Scientist: The target is a C40 family peptidase from Streptosporangiaceae: MTASAGAVAMQATAADAATVTTAQSSSKLSKVAKQRIKAHTAVSVAKKQVGDPYRWGASGPGAFDCSGLVMYAWRKAGVKLPRIAASQFRSVKKKISWKNLKPGDLMFFSGLGHVGMYVGHGNMIHSPHSGARVRIDKLSGYRKAAFVGAVRPGA

The starting binder is a nanobody: QVQLQESGGGLVQAGGSLRLSCAASGRTFSSDDFGWFRQAPGKEREFVAAVEGRTGPTYYADSVKGRFTISRDNAKNTVFLQMNSLKPEDTAVYYCAGKSMISFASQPLGEVYWGKGTQVTVSS

Here is the predicted structure of the unmutated complex.
Amino acid sequence: MTASAGAVAMQATAADAATVTTAQSSSKLSKVAKQRIKAHTAVSVAKKQVGDPYRWGASGPGAFDCSGLVMYAWRKAGVKLPRIAASQFRSVKKKISWKNLKPGDLMFFSGLGHVGMYVGHGNMIHSPHSGARVRIDKLSGYRKAAFVGAVRPGA
Amino acid sequence: QVQLQESGGGLVQAGGSLRLSCAASGRTFSSDDFGWFRQAPGKEREFVAAVEGRTGPTYYADSVKGRFTISRDNAKNTVFLQMNSLKPEDTAVYYCAGKSMISFASQPLGEVYWGKGTQVTVSS
């Protein structure tokens, strides 16, 4: 019942209701569920920016560089990220391997020079470079070879 | 590896001007984007200005618009930041940064490279 109630009211009802029994397990599941809600929000916000132009130094709305896009999206989910991609990697403590990626995770490439957001099904949303627009790209062997690591904000 | 060397920092009175230079070496300059970032003590590094590609366009943080101008001299592989009407809030270490495109099969991965920084101190 506790898990069902938490699942049904993932944000508001679960946060308002105190559970006493199995509180440690319920508290841990609640933290995971809350992080998933924030990640869903970040993914949804990022997807709404598809087609916006790349601009180095931009963090929205209307234009983004790589780290600006993910910062904007996660800020809308209530999680602050640093401005620079390398700082984003270093500051988020929950590190994630390639095989454990979940939607909302930030993926870093090329010596931390590039960051995108995993959106599931082997796809990443990002603002890739000057002359391009925010888009969703299929993760390829070149991206796996260039992968440095991933992090899970809000975890 | 590309190396960036900043110069032109120093101490200046409020209302004064400085011109920062960033000499780039190590590879083709004209295709990369360049920018300036700054970091004040106890703060995160923040964007100041950028010039995209050989000829622009240029972009500026709101806090410096109208006071700072980024430019590049492609013949000399040098990027400049002209800083006018300086304020104590502009006090920071200023970093030049470049962004190259490493491209295979139309799936480019950017690489950002940084200079070591130059101190700008604006006294009141």

Where do they meet?

Colleague: Every structure and every gain, loss or tie here is computed, not measured. Numbering runs sequentially along each chain, without an antibody scheme. The target's loop residue Trp56 is surrounded by binder Asp33, Phe37, Phe47, Ala97, Lys99 and Val112. Asp33 also hydrogen-bonds to target Ser130, and Lys99 to target Tyr54. The binder's CDR3 loop extends across target Phe109, His129, Tyr142 and Arg143.

Scientist: Take lysine in place of binder Gly35, arginine in place of Lys99 and tyrosine in place of Phe104. Is the effect on affinity enhancing, neutral or detrimental?

Colleague: Strongly detrimental, by prediction. Gly35 in CDR1 and Lys99 in CDR3 originally border target Trp56, while Phe104 meets target Tyr142. The mutant has no reliable placement. Crowding around Trp56 is plausible, but no single replacement can be blamed.

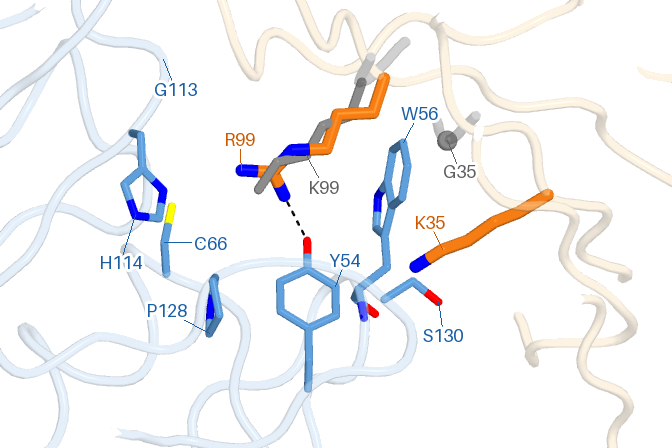
Arginine in place of Lys99 and lysine in place of Gly35 near target Tyr54 and Trp56, with old side chains gray, new ones orange and target residues blue. Dashes in these pictures mark polar contacts in a single prediction; a bond that most other predictions lack is treated as absent in the text.

Scientist: Tell me whether glycine in place of Asp33, alone, affects binding.

Colleague: It seems to: predicted binding weakens greatly, with no dependable arrangement of the complex. Glycine removes the CDR1 side chain that lies against target Trp56 and bonds to Ser130, suggesting that it is an anchor.

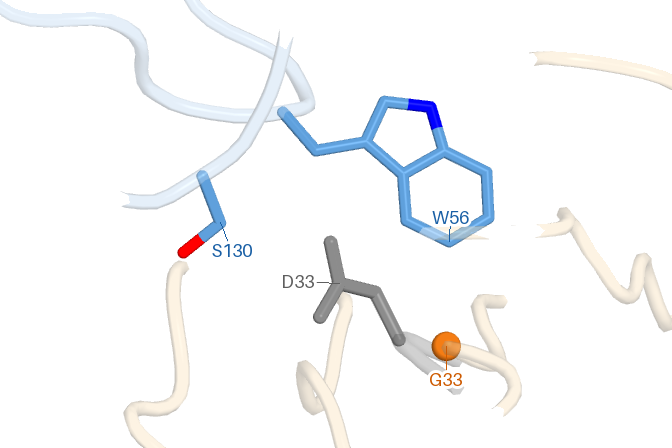
Glycine in place of Asp33, beside target Trp56 and Ser130.

Scientist: Where does a mutant with glutamate in place of Asp33, phenylalanine in place of Tyr59 and tyrosine in place of Leu109 stand against the baseline, our best design so far?

Colleague: Behind it in predicted binding. In the baseline, Tyr59 in CDR2 rests on target Arg55, and Leu109 in CDR3 on target Phe109 and Arg143. Glutamate keeps the charge at 33 but may overreach target Ser130, though the new contacts are too uncertain to tell.

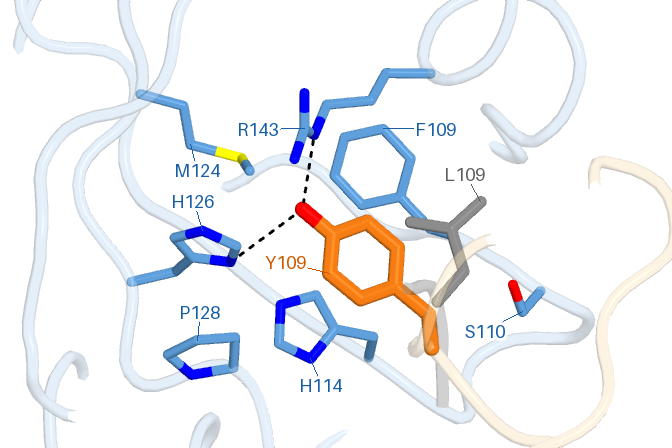
Tyrosine in place of Leu109, near target Phe109, His114 and Arg143.

Scientist: How would binding shift with valine in place of Ala50, glutamate in place of Tyr59 and threonine in place of Met101?

Colleague: It is expected to weaken sharply, and no convincing complex emerges. Ala50 in CDR2 grazes target Trp56, so valine may crowd it. Glutamate could attract target Arg55 but sacrifices the ring lying against it, and threonine shortens the side chain meeting target His129.

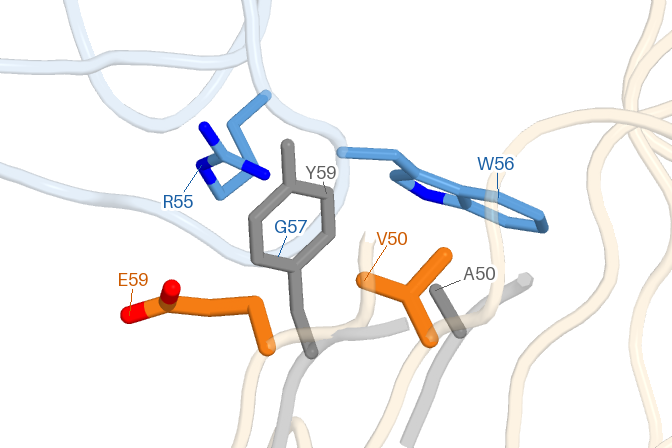
Glutamate in place of Tyr59 and valine in place of Ala50, near target Arg55, Trp56 and Gly57.

Scientist: With proline in place of binder Gly110, is binding increased, decreased or unchanged?

Colleague: Greatly increased, in the prediction, making this the baseline. The glycine only brushes target Ser110, Gly113 and His114. Proline settles against His114 and makes a backbone hydrogen bond to Ser110. Elsewhere, binder Phe104, Gln107 and Val112 gain contact with target Ala145, Tyr142 and Gly113 respectively, while Pro108 slips from target His129. Proline probably adds nonpolar surface and holds CDR3 in a suitable shape.

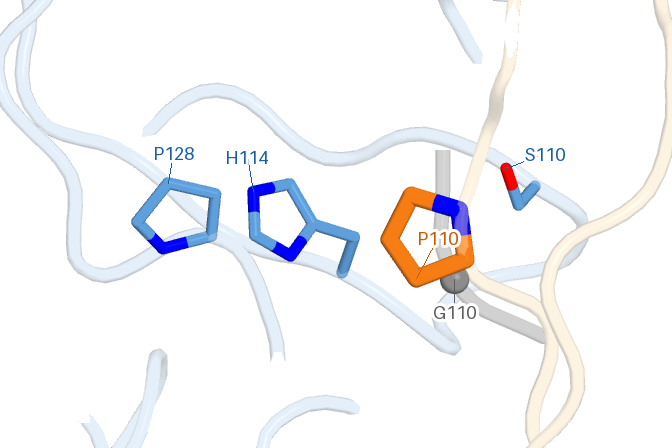
Proline in place of Gly110, beside target Ser110, His114 and Pro128.

Scientist: Do isoleucine in place of Asp33, leucine in place of Gly35 and threonine in place of Ala97 make the binder stickier?

Colleague: No, it is modelled as far less sticky, without a settled position. All three sites border target Trp56, where extra bulk may not fit. Isoleucine's side chain also cannot hydrogen-bond to target Ser130.

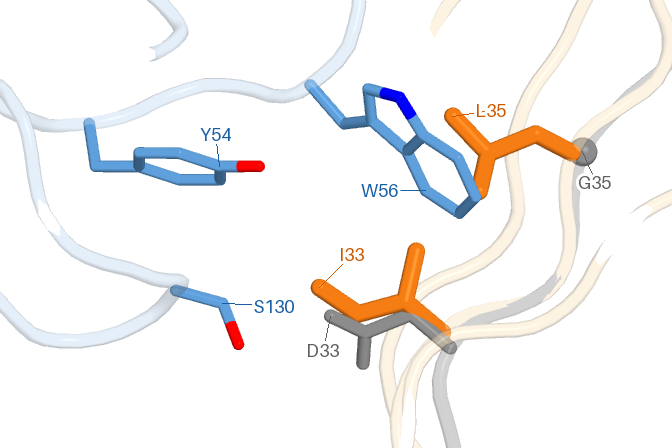
Isoleucine in place of Asp33 and leucine in place of Gly35, overlaid on the earlier pose near target Tyr54, Trp56 and Ser130.

Scientist: Classify tyrosine in place of Lys99: enhancing, neutral or detrimental?

Colleague: Highly detrimental to computed affinity. Tyrosine touches target Tyr54, Trp56 and His129 and bonds to the backbone of Pro128, but lysine's hydrogen bond to Tyr54 disappears. The added contacts apparently cannot replace a slender, charged side chain and its bond.

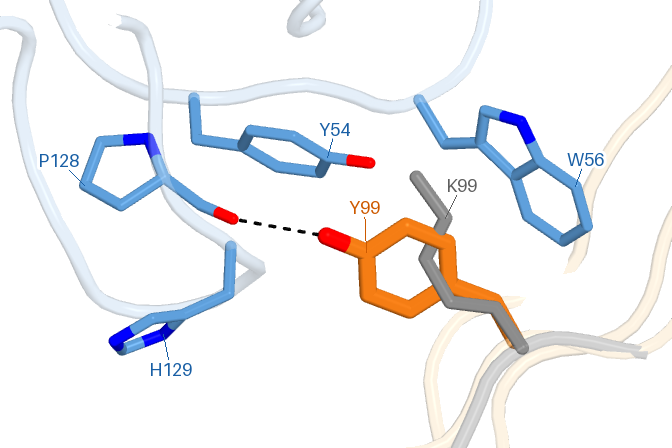
Tyrosine in place of Lys99, among target Tyr54, Trp56, Pro128 and His129.

Scientist: Tell me whether valine in place of Met101, proline in place of Ile102 and aspartate in place of Gln107 affect binding.

Colleague: They seem to: predicted binding improves, and all three join the baseline. Valine keeps contact with target His129, position 102 still has no lasting partner, and position 107 trades target Tyr142 for a faint touch on Arg143. Binder Leu109 gains contact with target Phe109 and Arg143, and Pro110 with target Pro128, while Phe104 leaves target Ala145 and Ala146. The benefit may come from reseating CDR3.

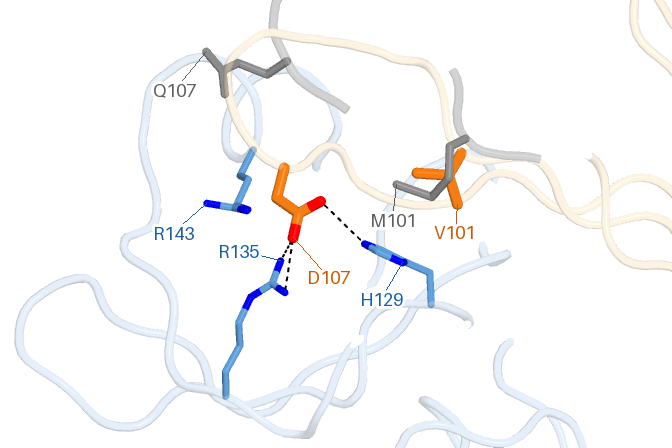
Aspartate in place of Gln107 and valine in place of Met101 near target His129 and Arg143, with the old binder overlaid on the new pose.

Scientist: Where do serine in place of Pro57, glutamate in place of Pro108 and leucine in place of Val112 put the binder?

Colleague: Ahead of the baseline in predicted binding, so these carry forward. Leucine keeps valine's contact with target Gly113 and also reaches Trp56, plausibly through its extra length. Glutamate lies against target Tyr142, which proline only skimmed. Position 57 in CDR2 has no consistent contact either way. Binder Pro102 gains target His129, Leu109 exchanges target Tyr142 for His114, and Pro110 loses target Pro128. The credit belongs to the set.

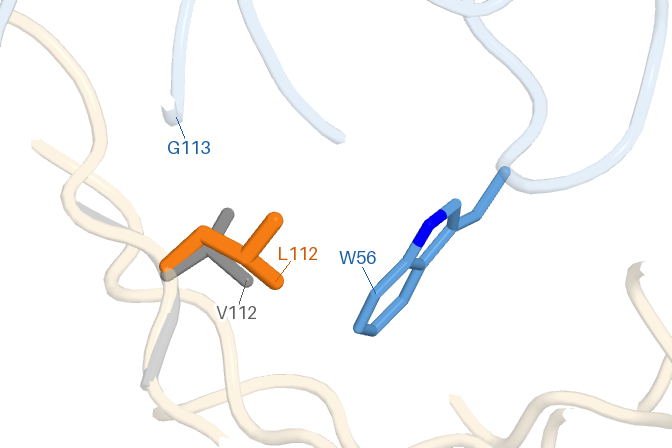
Leucine in place of Val112, beside target Trp56 and Gly113.

Scientist: How would binding shift with arginine in place of Gly35, histidine in place of Asp107 and isoleucine in place of Leu109?

Colleague: It is predicted to fall steeply, leaving no trustworthy placement. Baseline Asp107 now hydrogen-bonds to target Ser140, and Leu109 fits against target Phe109, His114 and Arg143. Either could be disturbed, and arginine again puts bulk beside target Trp56.

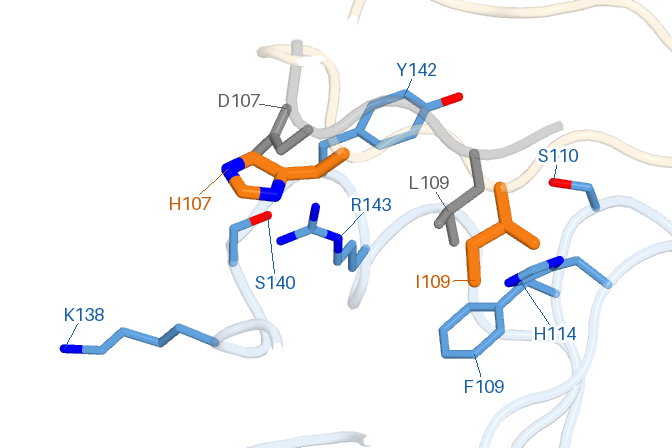
Isoleucine in place of Leu109 and histidine in place of Asp107, overlaid on the earlier pose near target Phe109, Ser140 and Arg143.

Scientist: Classify binding with arginine in place of Phe34, proline in place of Gly98 and aspartate in place of Glu108: increased, decreased or unchanged?

Colleague: Much decreased, as modelled, with the new contacts unresolved. Phe34 and Gly98 hardly reach target Trp56, so replacing them may instead distort the binder's fold. Aspartate also shortens the side chain resting on target Tyr142.

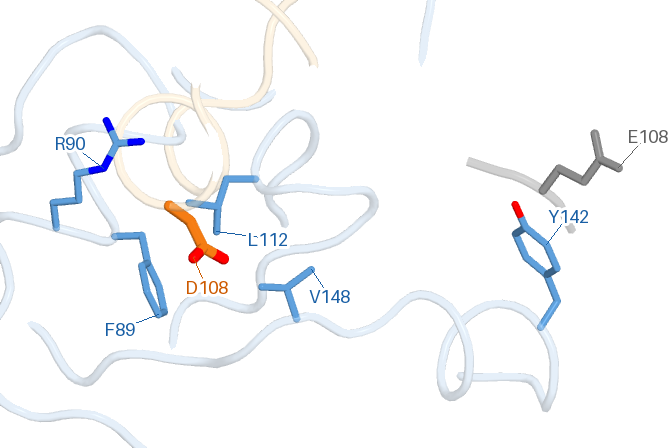
Aspartate in place of Glu108, overlaid on the earlier pose near target Arg90 and Tyr142.

Scientist: Does tryptophan in place of Tyr59 make it stickier?

Colleague: No, about equally sticky by prediction, so the baseline stays. Both rings lie against target Arg55, and the larger seems to add nothing.

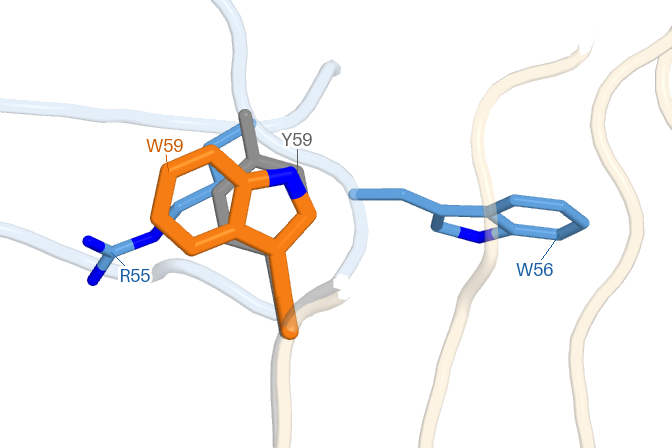
Tryptophan in place of Tyr59, beside target Arg55 and Trp56.

Scientist: Are proline in place of Phe104, glutamate in place of Asp107 and isoleucine in place of Leu112 enhancing, neutral or detrimental together?

Colleague: Neutral for predicted affinity, and they are not kept. Glutamate preserves the bond to target Ser140 and adds contact with Arg143, while isoleucine retains target Trp56 and Gly113. Proline gives up phenylalanine's contacts with target His129, Gly131 and Ala132, a loss apparently small or offset.

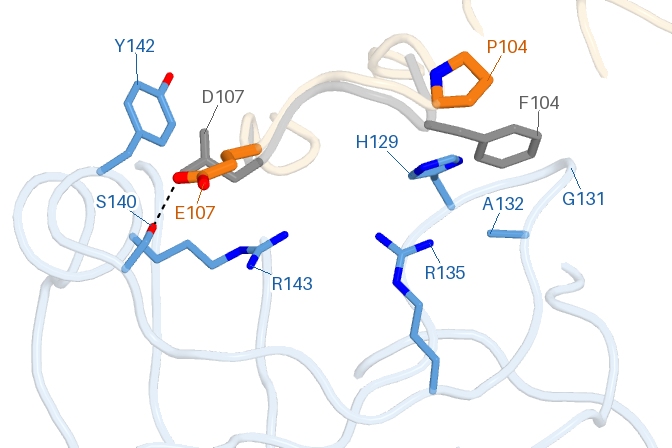
Glutamate in place of Asp107 and proline in place of Phe104, near target His129, Ser140 and Tyr142.

Scientist: Tell me whether asparagine in place of Asp33, arginine in place of Tyr59 and isoleucine in place of Leu112 affect binding.

Colleague: They seem to: modelled binding weakens greatly. All three keep their partners, and arginine adds target Gly57 and Ala58. However, binder Glu44 loses its hydrogen bond to target Arg83's backbone, Glu52 leaves target Ser130, and Val101 leaves target His129. Removing a negative charge and adding a positive one beside target Arg55 may unsettle the interface.

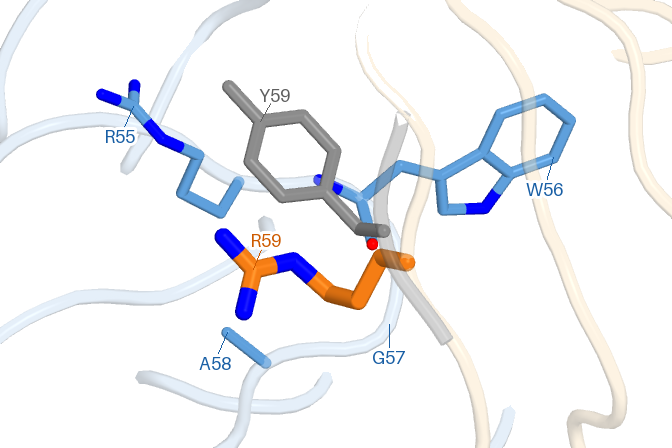
Arginine in place of Tyr59, near target Arg55, Gly57 and Ala58.

Scientist: Where does the mutant with glycine in place of Thr28, proline in place of Phe104 and histidine in place of Ala105 stand?

Colleague: Level in predicted binding, so the baseline holds. Positions 28 and 105 have no persistent partner before or after. Proline again drops the contacts around target His129, suggesting that Phe104 is dispensable here.

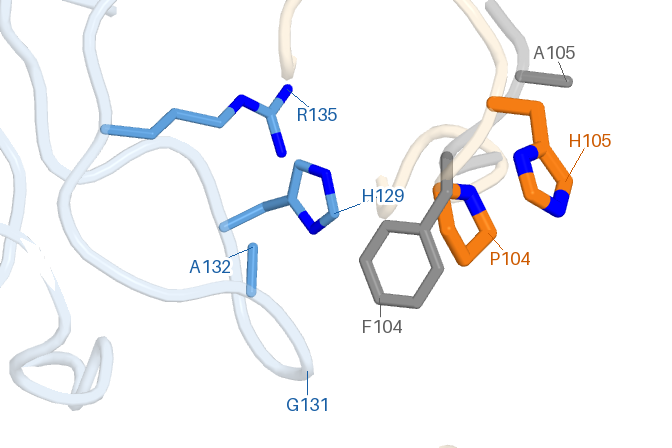
Proline in place of Phe104 and histidine in place of Ala105, near target His129, Gly131 and Ala132.

Scientist: Which design is best overall?

Colleague: The one carrying Ser57, Val101, Pro102, Asp107, Glu108, Pro110 and Leu112, with a confidently modelled interface and predicted binding far ahead of the start: QVQLQESGGGLVQAGGSLRLSCAASGRTFSSDDFGWFRQAPGKEREFVAAVEGRTGSTYYADSVKGRFTISRDNAKNTVFLQMNSLKPEDTAVYYCAGKSVPSFASDELPELYWGKGTQVTVSS

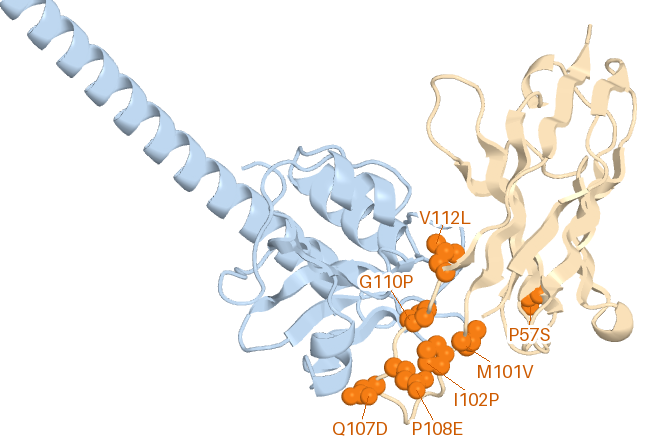
The final complex, with the target pale blue, the binder pale orange and side chains differing from the start as orange spheres.

Scientist: What does this target want from a binder?

Colleague: The predictions favor enclosing target Trp56 with aromatic Phe37 and Phe47, an aliphatic residue at 112, and small residues at 35, 50 and 97. Single replacements give the clearest support to binder Asp33 facing target Ser130, Lys99 facing target Tyr54, and Pro110 against target His114. Grouped replacements more tentatively favor acidic residues at binder 107 and 108, near target Ser140 and Tyr142, and keeping Leu109. Position 59 accepts tyrosine or tryptophan, and 104 appears tolerant. The predictions argue against removing the charged side chains at 33 and 99 and, less conclusively, against charge at 59 or extra bulk at the small positions around target Trp56.